Designing a minibinder for a Streptomyces peptidase inhibitor family I36 protein

Target sequence: MEFKMKVGTTISALALATGALAATAVPAQAVGGCPEAKLCLYTGTNFTGLAFTAASTAACFDLRNYAGLDGNVRSYVNNLPVKATLWYYYSSSSVTIRSGGFSSNSSGTEVEDAYWVCTGDAA

Starting binder sequence: MLEEMKEFGKKLTDKKLKIRLKMIISAVELIREKVKDPEERKKKEAIHMKLFKKLKETYAKKEAAKQ

Predicted starting complex, target first:
């Protein structure tokens, strides 16, 4: 009787199916750990130092109100269904981040020096 | 100069003009705080003074259109 040859079946096949799914890594679509339907701005590169999240599709935010973020936007993820526009204090210029847009490194770009962000058509 | 901008803001009812003015005020405050070279500070403030002038012109056009 080779009953012991099925040791793998004792881990409960139904629990294994759910457990195997739970053992998988967080899906890659969760870039930077940014929640679905949110805009995320980070003070570090590679999605480190999360300092800002917003779910609004039609609001503006002064980044001076978010500790360490003004002049320090070094990565971002836009999981909103709308664009986000970043504004610079040293010029009249802006940059638009498309819905689904992200960067692991916005250092040395105009994005880094953003002081104001608006989602959708708020501005 | 910031006082003039803040006083002007009391006239505004248009939501987008209010936001644009708040952005201009915030930028001038940041420039005064972070830009140490007086010549560069003056240049950057002038950019936002020009934006404030344009904002006032837009407001005046909207007020004239109500008449």
């Amino acid at each position: 009787m080779e009953f012991k040859m099925k040791v793998g079946t004792t881990i409960s096949a139904l629990a294994l199916a759910t457990g195997a799914l739970a053992a998988t890594a967080v899906p890659a679509q969760a870039v930077g750990g940014c929640p679905e339907a949110k805009l995320c701005l980070y003070t570090g590169t590679n999605f480190t130092g999360l300092a800002f999240t917003a779910a609004s599709t039609a609001a503006c935010f002064d980044l001076r109100n978010y500790a360490g973020l003004d002049g320090n936007v070094r990565s971002y993820v836009n999981n909103l269904p709308v664009k986000a526009t970043l504004w610079y204090y040293y010029s009249s210029s802006s940059v638009t981040i498309r819905s689904g847009g992200f960067s692991s490194n916005s250092s040395g770009t105009e994005v880094e020096d953003a002081y104001w962000v608006c989602t959708g058509d708020a501005a | 100069m910031l006082e003039e901008m803040k006083e002007f803001g009391k006239k505004l009812t248009d939501k987008k003009l209010k936001i644009r003015l708040k952005m201009i005020i915030s930028a001038v405050e940041l420039i005064r705080e972070k830009v140490k070279d007086p010549e560069e500070r003056k240049k950057k403030e002038a950019i936002h003074m020009k934006l404030f002038k344009k904002l006032k012109e837009t407001y005046a056009k909207k007020e004239a259109a109500k008449q």

Every structure and outcome here is a computed prediction, and none rests on a binding measurement.

1. The parent, meaning the best design so far, is at first the starting binder. Its L30, on helix 2, lies against the target's R64, Y89 and Y115, while V35, in the following loop, grazes Y89. What does L30E/V35Y do? Result: The design falls far behind in the prediction, with no reliable binding pose. A carboxylate may suit these aromatic rings less than leucine does, but the bulkier Y35 could also be responsible.

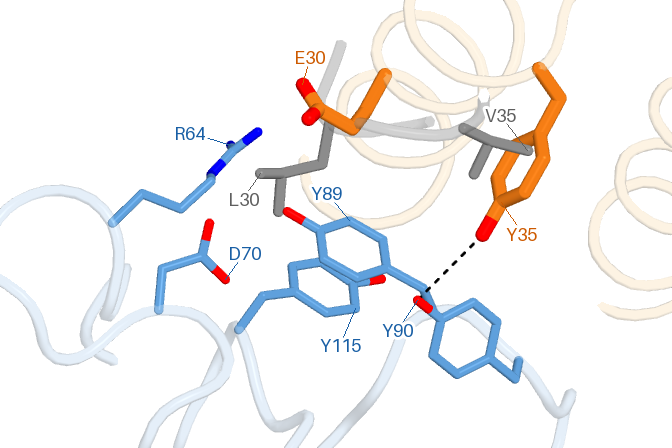
L30E/V35Y near the target's R64, D70, Y89, Y90 and Y115, with old side chains gray, new ones orange and target residues blue. The close-ups each come from a single predicted structure, whose polar contacts are dashed; the text counts only contacts that most of the models share.

2. On helix 2, the binder's S26 hydrogen-bonds to the target's D62 and R64 and touches Y115 and W116, while A27 sits against Y89 and Y115. How does S26V/A27M fare? Result: It is a much poorer predicted binder, and its placement on the target is uncertain. Both swaps enlarge small residues that face aromatic rings, so crowding is a plausible cause.

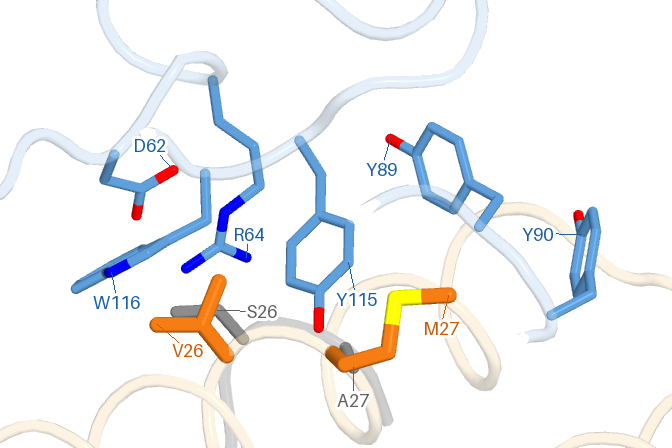
S26V/A27M with the target's D62, R64, Y89, Y90, Y115 and W116.

3. The binder's M23, on helix 2, rests on the target's W87 and W116 and makes a backbone hydrogen bond with Y115. Its V35 only brushes Y89. What follows from M23L/V35R? Result: Predicted affinity decreases sharply, and no convincing complex forms. Branched leucine may fit the tryptophans less well than a long, flexible chain, though the new charge at 35 is an equally untested suspect.

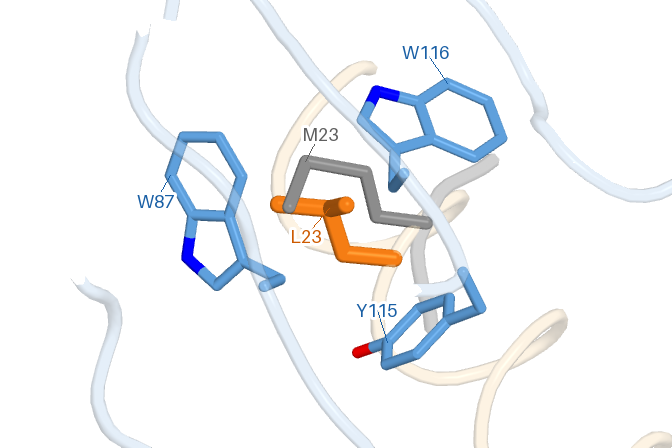
M23L beside the target's W87, Y115 and W116.

4. The binder's A27 and L30 both contact the target's Y89 and Y115, and L30 also reaches R64. How does A27K/L30Q compare with the parent? Result: By the model, it is far less likely to bind and has no dependable pose. Lysine probably needs more room than alanine occupies, and glutamine makes the neighbouring contact more polar. Either could upset the fit.

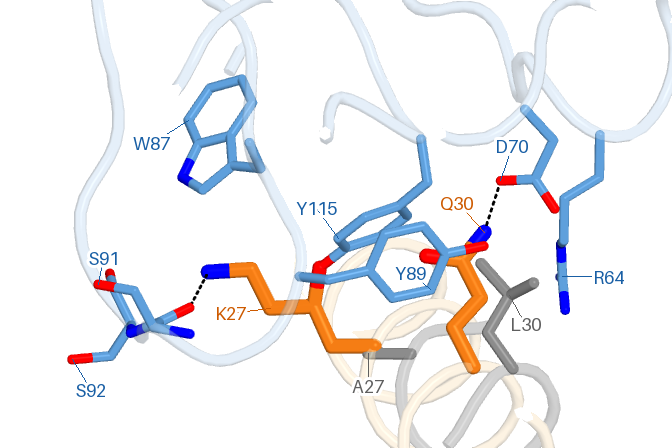
A27K/L30Q among the target's R64, D70, W87, Y89, S91, S92 and Y115.

5. On helix 3, the binder's K44 leans on the target's loop residue Y90. What is the effect of K44Y? Result: The swap is predicted to stabilize the complex. Y44 keeps the contact with Y90, and its ring probably offers a broader, more rigid surface than the lysine chain. This design becomes the parent.

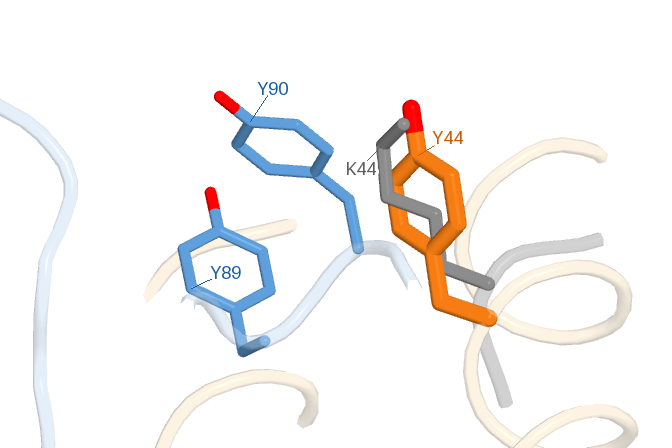
K44Y next to the target's Y89 and Y90.

6. On helix 2, the binder's I19 covers the target's C60, and E29 lies along R64 in a salt bridge. What happens with I19K/E29D? Result: The design comes out far behind in the prediction, without a trustworthy pose. Lysine brings charge to a nonpolar contact, while the shorter aspartate may struggle to reach R64. Their effects cannot be separated.

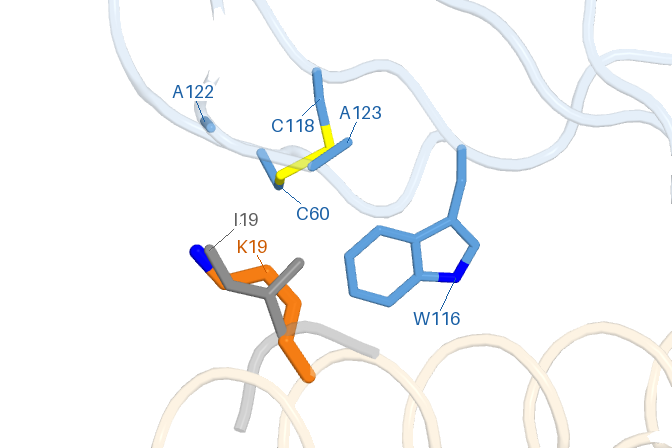
I19K with the target's C60, W116, C118, A122 and A123.

7. The binder's M23 still contacts the target's W87 and W116, with a backbone hydrogen bond to Y115. What does M23R do alone? Result: Predicted affinity decreases steeply, and the model cannot place the binder with confidence. Arginine can lie well against aromatic rings, but this parent apparently does not accommodate it. The contacts do not show why.

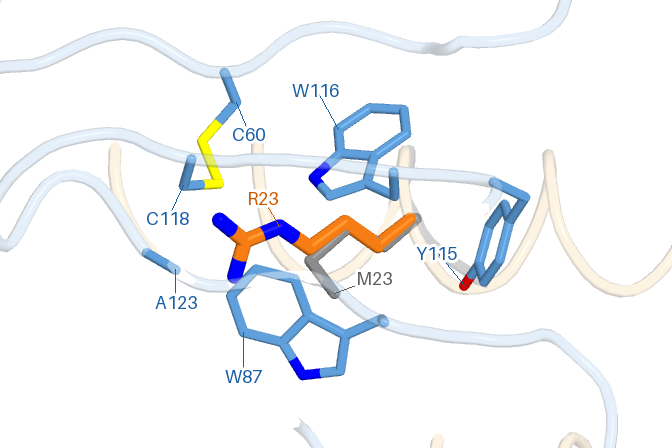
M23R laid onto the parent's pose, with the target's C60, W87, Y115, W116, C118 and A123.

8. The binder's A27 touches the target's Y89 and Y115, as does L30, which also meets R64. How does the all-hydrophobic pair A27L/L30M perform? Result: It is a far poorer predicted binder, with no settled position on the target. Nonpolar character is apparently not enough. Enlarging A27 is the common feature of designs 2, 4 and 8, which suggests limited space, although each includes another swap.

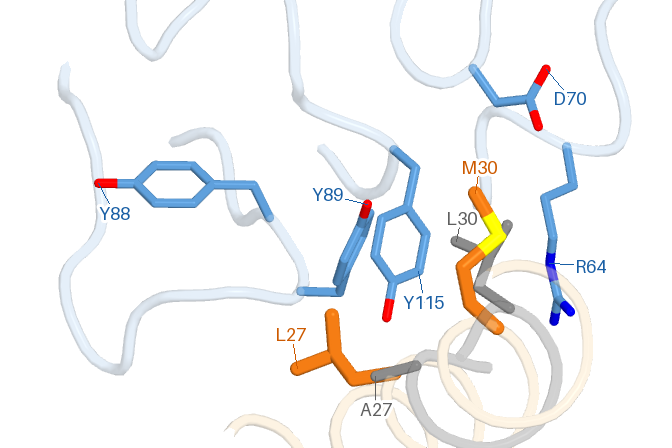
A27L/L30M near the target's R64, D70, Y88, Y89 and Y115.

9. The binder's V28, on helix 2, has no lasting target contact, whereas M23 sits on the target's W87 and W116 and bonds through the backbone to Y115. What comes of M23R/V28I? Result: The design comes out far ahead in the prediction and becomes the parent. R23 lies against W87, Y115 and W116, while I28 stays off the target. The backbone bond goes, as do the binder's A27 contact with Y89 and its K34 salt bridge with D70. Only V28I separates this design from design 7, so isoleucine makes the difference when R23 is present. It may adjust packing within the binder, but the target contacts do not explain the gain.

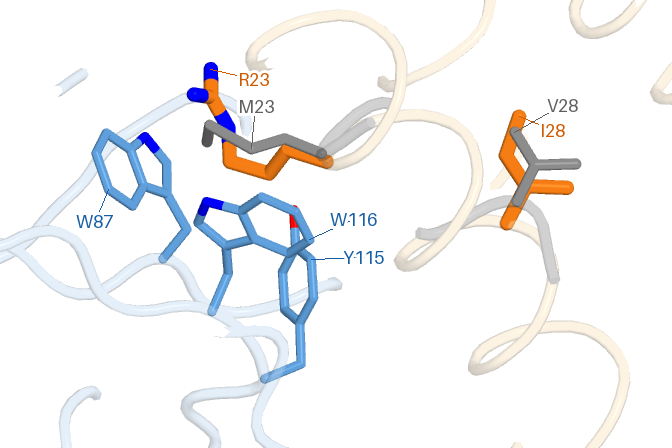
M23R/V28I with the target's W87, Y115 and W116.

10. The binder's S26 hydrogen-bonds to the target's D62 and R64 and lies against Y115 and W116. Further along helix 2, E33 makes no regular target contact. What does S26A/E33K change? Result: Predicted affinity increases, and both swaps are carried forward. A26 gives up the hydrogen bonds but keeps the aromatic contacts, and K33 remains clear of the target. The binder's R23 gains a backbone hydrogen bond with Y115, while L30 leaves R64. Alanine is small and favors helices, which may help, but neither swap is tested alone.

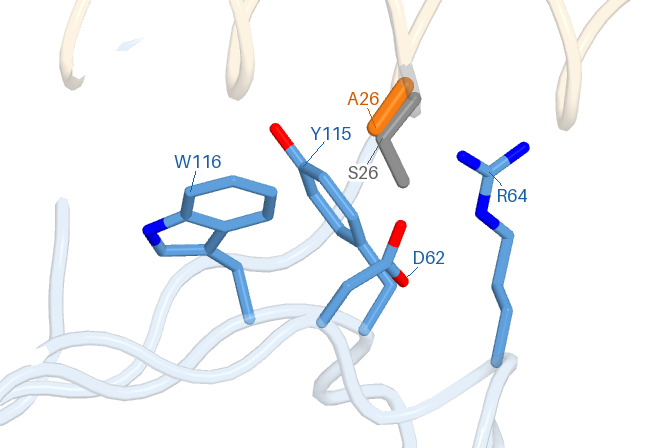
S26A among the target's D62, R64, Y115 and W116.

11. On helix 2, the binder's K22 rests on the target's W116, and E29 forms a salt bridge with R64. How does K22Q/E29R fare? Result: This is a poorer predicted binder than the parent. Q22 still touches W116, and R29 contacts R64, but now with positive charge close to positive charge. Replacing attraction with repulsion is the likelier cause, although Q22 may contribute.

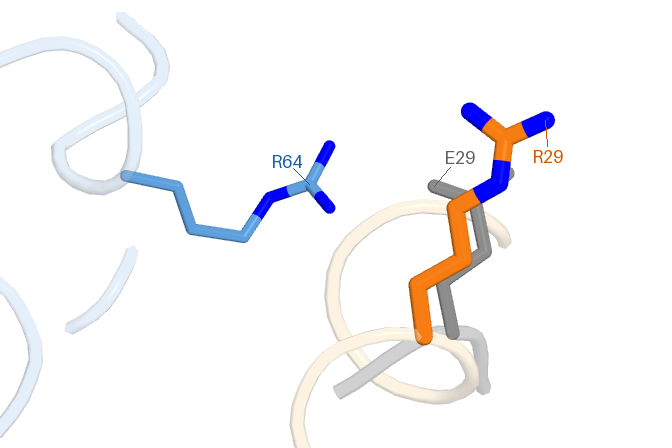
E29R beside the target's R64.

12. The binder's K22 lies against the target's W116. What happens with K22F? Result: Predicted affinity is essentially unchanged, and the parent is kept. F22 only skims W116, so the rings apparently find no useful stacking arrangement. The weaker contact costs nothing evident, suggesting that position 22 contributes little.

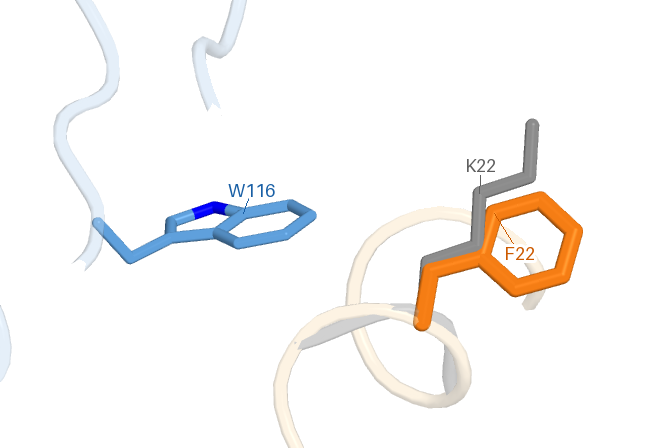
K22F beside the target's W116.

13. In the current parent, L30 contacts the target's D70, Y89 and Y115, and the binder's loop residue V35 rests on Y89. What does L30K/V35S do? Result: The design is much less likely to bind, by the model, and no credible pose emerges. Lysine could in principle pair with D70, but both swaps take nonpolar surface away from Y89, which may matter more.

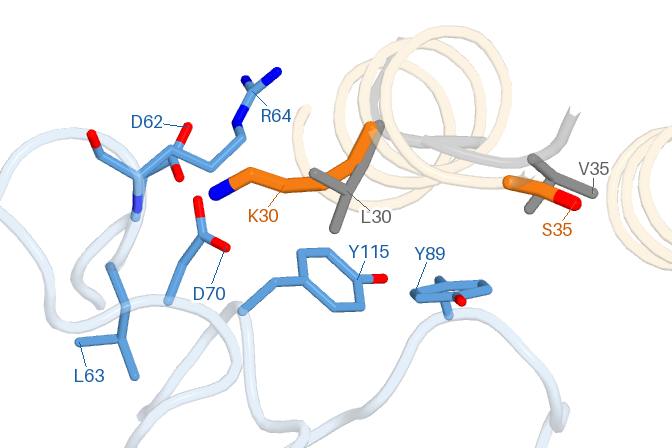
L30K/V35S laid onto the parent's pose, with the target's D62, L63, R64, D70, Y89 and Y115.

14. On helix 2, the binder's R20 grazes the target's A123. Its R23 lies against W87, Y115 and W116, with a backbone hydrogen bond to Y115. How does R20F/R23M compare? Result: The pair is predicted to destabilize the complex greatly. F20 has no persistent target contact, while M23 keeps all of arginine's partners, so the contacts explain little. Both swaps remove positive charge, and arginine's attraction to aromatic rings may be missed at 23.

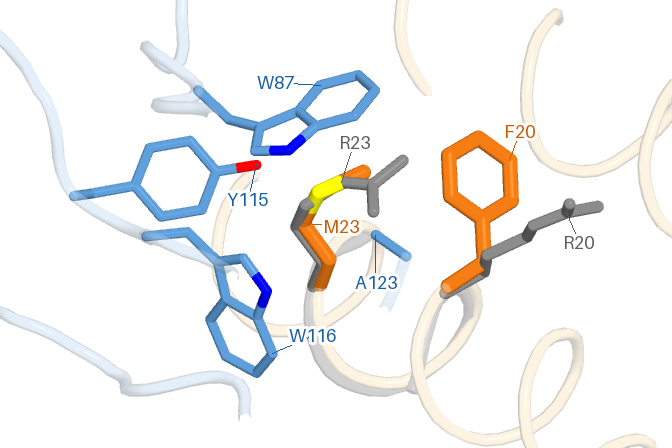
R20F/R23M with the target's W87, Y115, W116 and A123.

15. The binder's R23 contacts the target's W87, Y115 and W116, and L30 contacts D70, Y89 and Y115. What is the outcome of R23M/L30F? Result: Predicted affinity decreases by a wide margin. M23 keeps the tryptophans and the backbone bond but no longer rests on Y115, and F30 meets Y89 and Y90 while leaving D70 and Y115. The binder's R20 gains W87, but A26 loses W116, and I31 and V35 lose Y89. The larger ring may displace the helix, though sharing R23M with design 14 also casts suspicion on methionine in this parent.

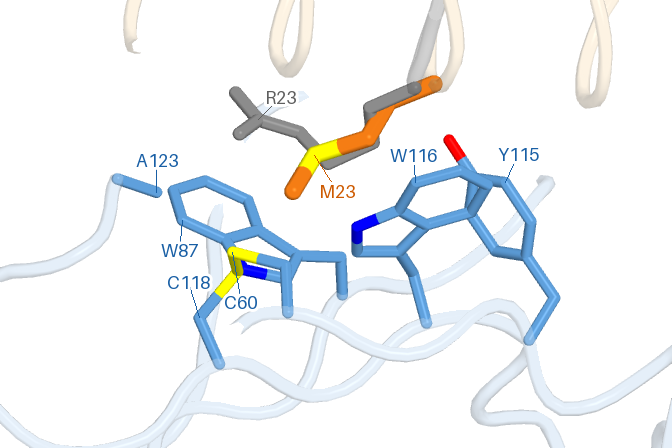
R23M with the target's C60, W87, Y115, W116, C118 and A123.

16. The binder's A27 now touches the target's Y115, and E29 maintains its salt bridge with R64. What does A27L/E29Y bring? Result: The design lands far behind in the prediction, and its pose is unresolved. Tyrosine removes the charge that pairs with R64, and leucine again adds bulk where space seems tight. Either or both may be responsible.

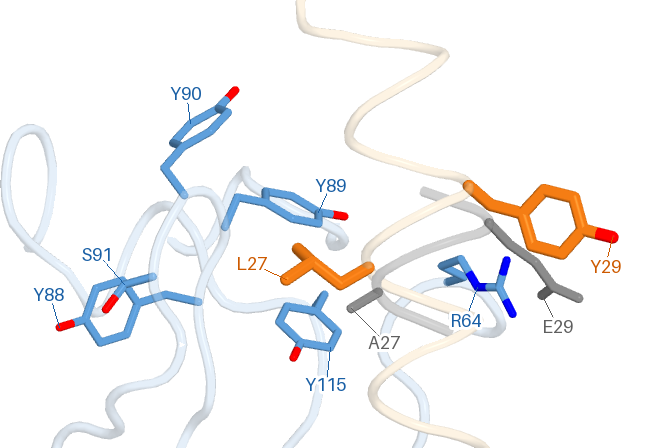
A27L/E29Y near the target's R64, Y88, Y89, Y90, S91 and Y115.

17. On helix 2, the binder's K16 hydrogen-bonds to the backbone of the target's D121 and touches A123. Its L30 sits against D70, Y89 and Y115. How does K16R/L30R perform? Result: It is less likely to bind, by the model. R16 bonds to the backbones of D121 and A123, and R30 keeps leucine's partners while adding a salt bridge with D70. The contacts look richer and do not account for the loss. One possibility is that ordering these long side chains and stripping their water costs more than the bonds repay.

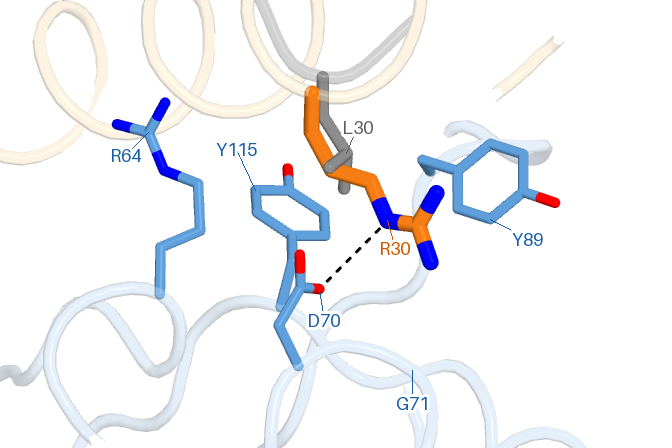
L30R among the target's R64, D70, G71, Y89 and Y115.

18. The binder's I19 sits on the target's C60, and I47, on helix 3, rests on the loop residues S91 and S92. What follows from I19A/I47Q? Result: The swaps are predicted to destabilize the complex strongly. A19 still touches C60, but Q47 only brushes Y90, S91 and S92. The binder's Y44 loses Y89, while L30 gains R64 and K34 gains Y89. A looser hold on the loop may be the cause, along with the smaller surface at 19.

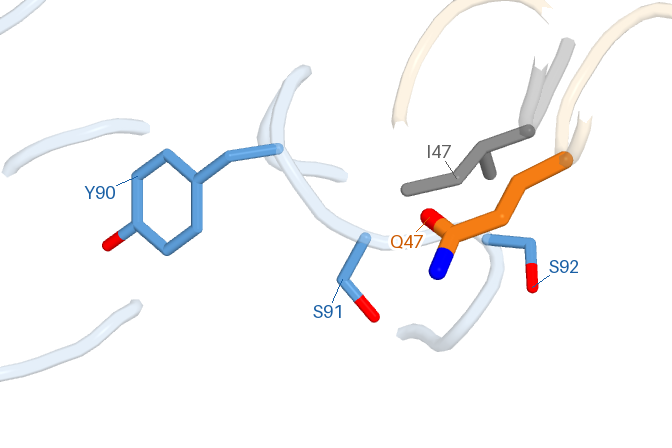
I47Q beside the target's Y90, S91 and S92.

19. The binder's I47 lies against the target's S91 and S92. What does I47N do by itself? Result: It makes a much poorer predicted binder. N47 scarcely reaches Y90 and S92, and Y44 again loses Y89. The binder's A27 and K34 pick up Y89 and L30 picks up R64, without making up the loss. This single swap shows that position 47 matters in the model. Although the serines are polar, they seem better served by isoleucine's close fit than by an amide.

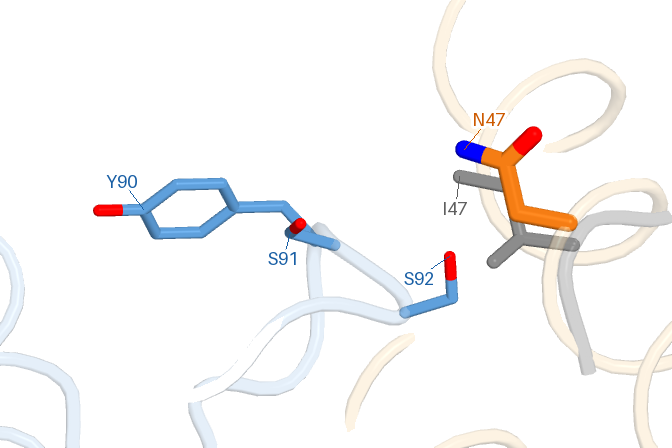
I47N beside the target's Y90, S91 and S92.

The best design overall is design 10, which carries M23R/S26A/V28I/E33K/K44Y. It comes out far ahead of the starting binder in the prediction, and its interface is modelled with confidence.

Final binder sequence: MLEEMKEFGKKLTDKKLKIRLKRIIAAIELIRKKVKDPEERKKYEAIHMKLFKKLKETYAKKEAAKQ

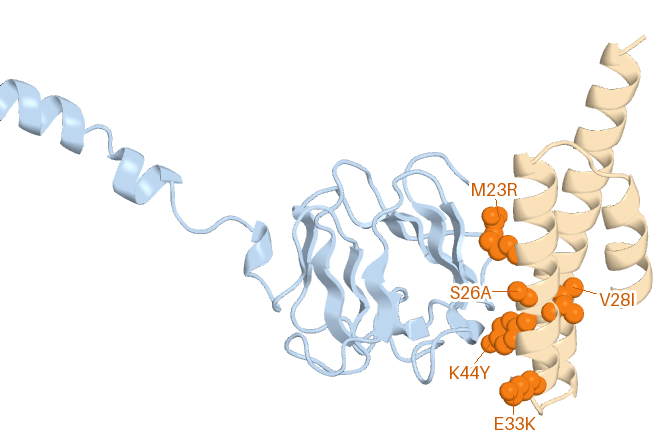
The whole final complex, with the target pale blue, the binder pale orange and side chains that differ from the start shown as orange spheres.

The predictions favor a binder whose helix 2 fits closely against the target's aromatic W87, Y89, Y115 and W116. Arginine is favored at binder position 23 when accompanied by I28, which itself stays off the target. Small side chains appear to suit 26 and 27, and the starting serine's hydrogen bonds are dispensable. Leucine remains the preferred residue at 30, with nonpolar I31 and V35 beside it on Y89.

Around this core, the favored design keeps the binder's I19 on the target's C60, K16 bonded to the D121 backbone, and salt bridges from E29 to R64 and from K34 to D70. Position 22 accepts lysine or phenylalanine about equally. On helix 3, the predictions favor tyrosine at 44 against the target's Y89 and Y90, and isoleucine at 47 against S91 and S92. The binder's H48 bonds to the Y89 backbone and L51 touches S92, though neither is varied.

The predictions argue against an amide at 47 and against arginine at 23 without I28. They also discourage bulk at 27, replacing L30, and removing or reversing the charge at 29, although that evidence comes entirely from paired swaps.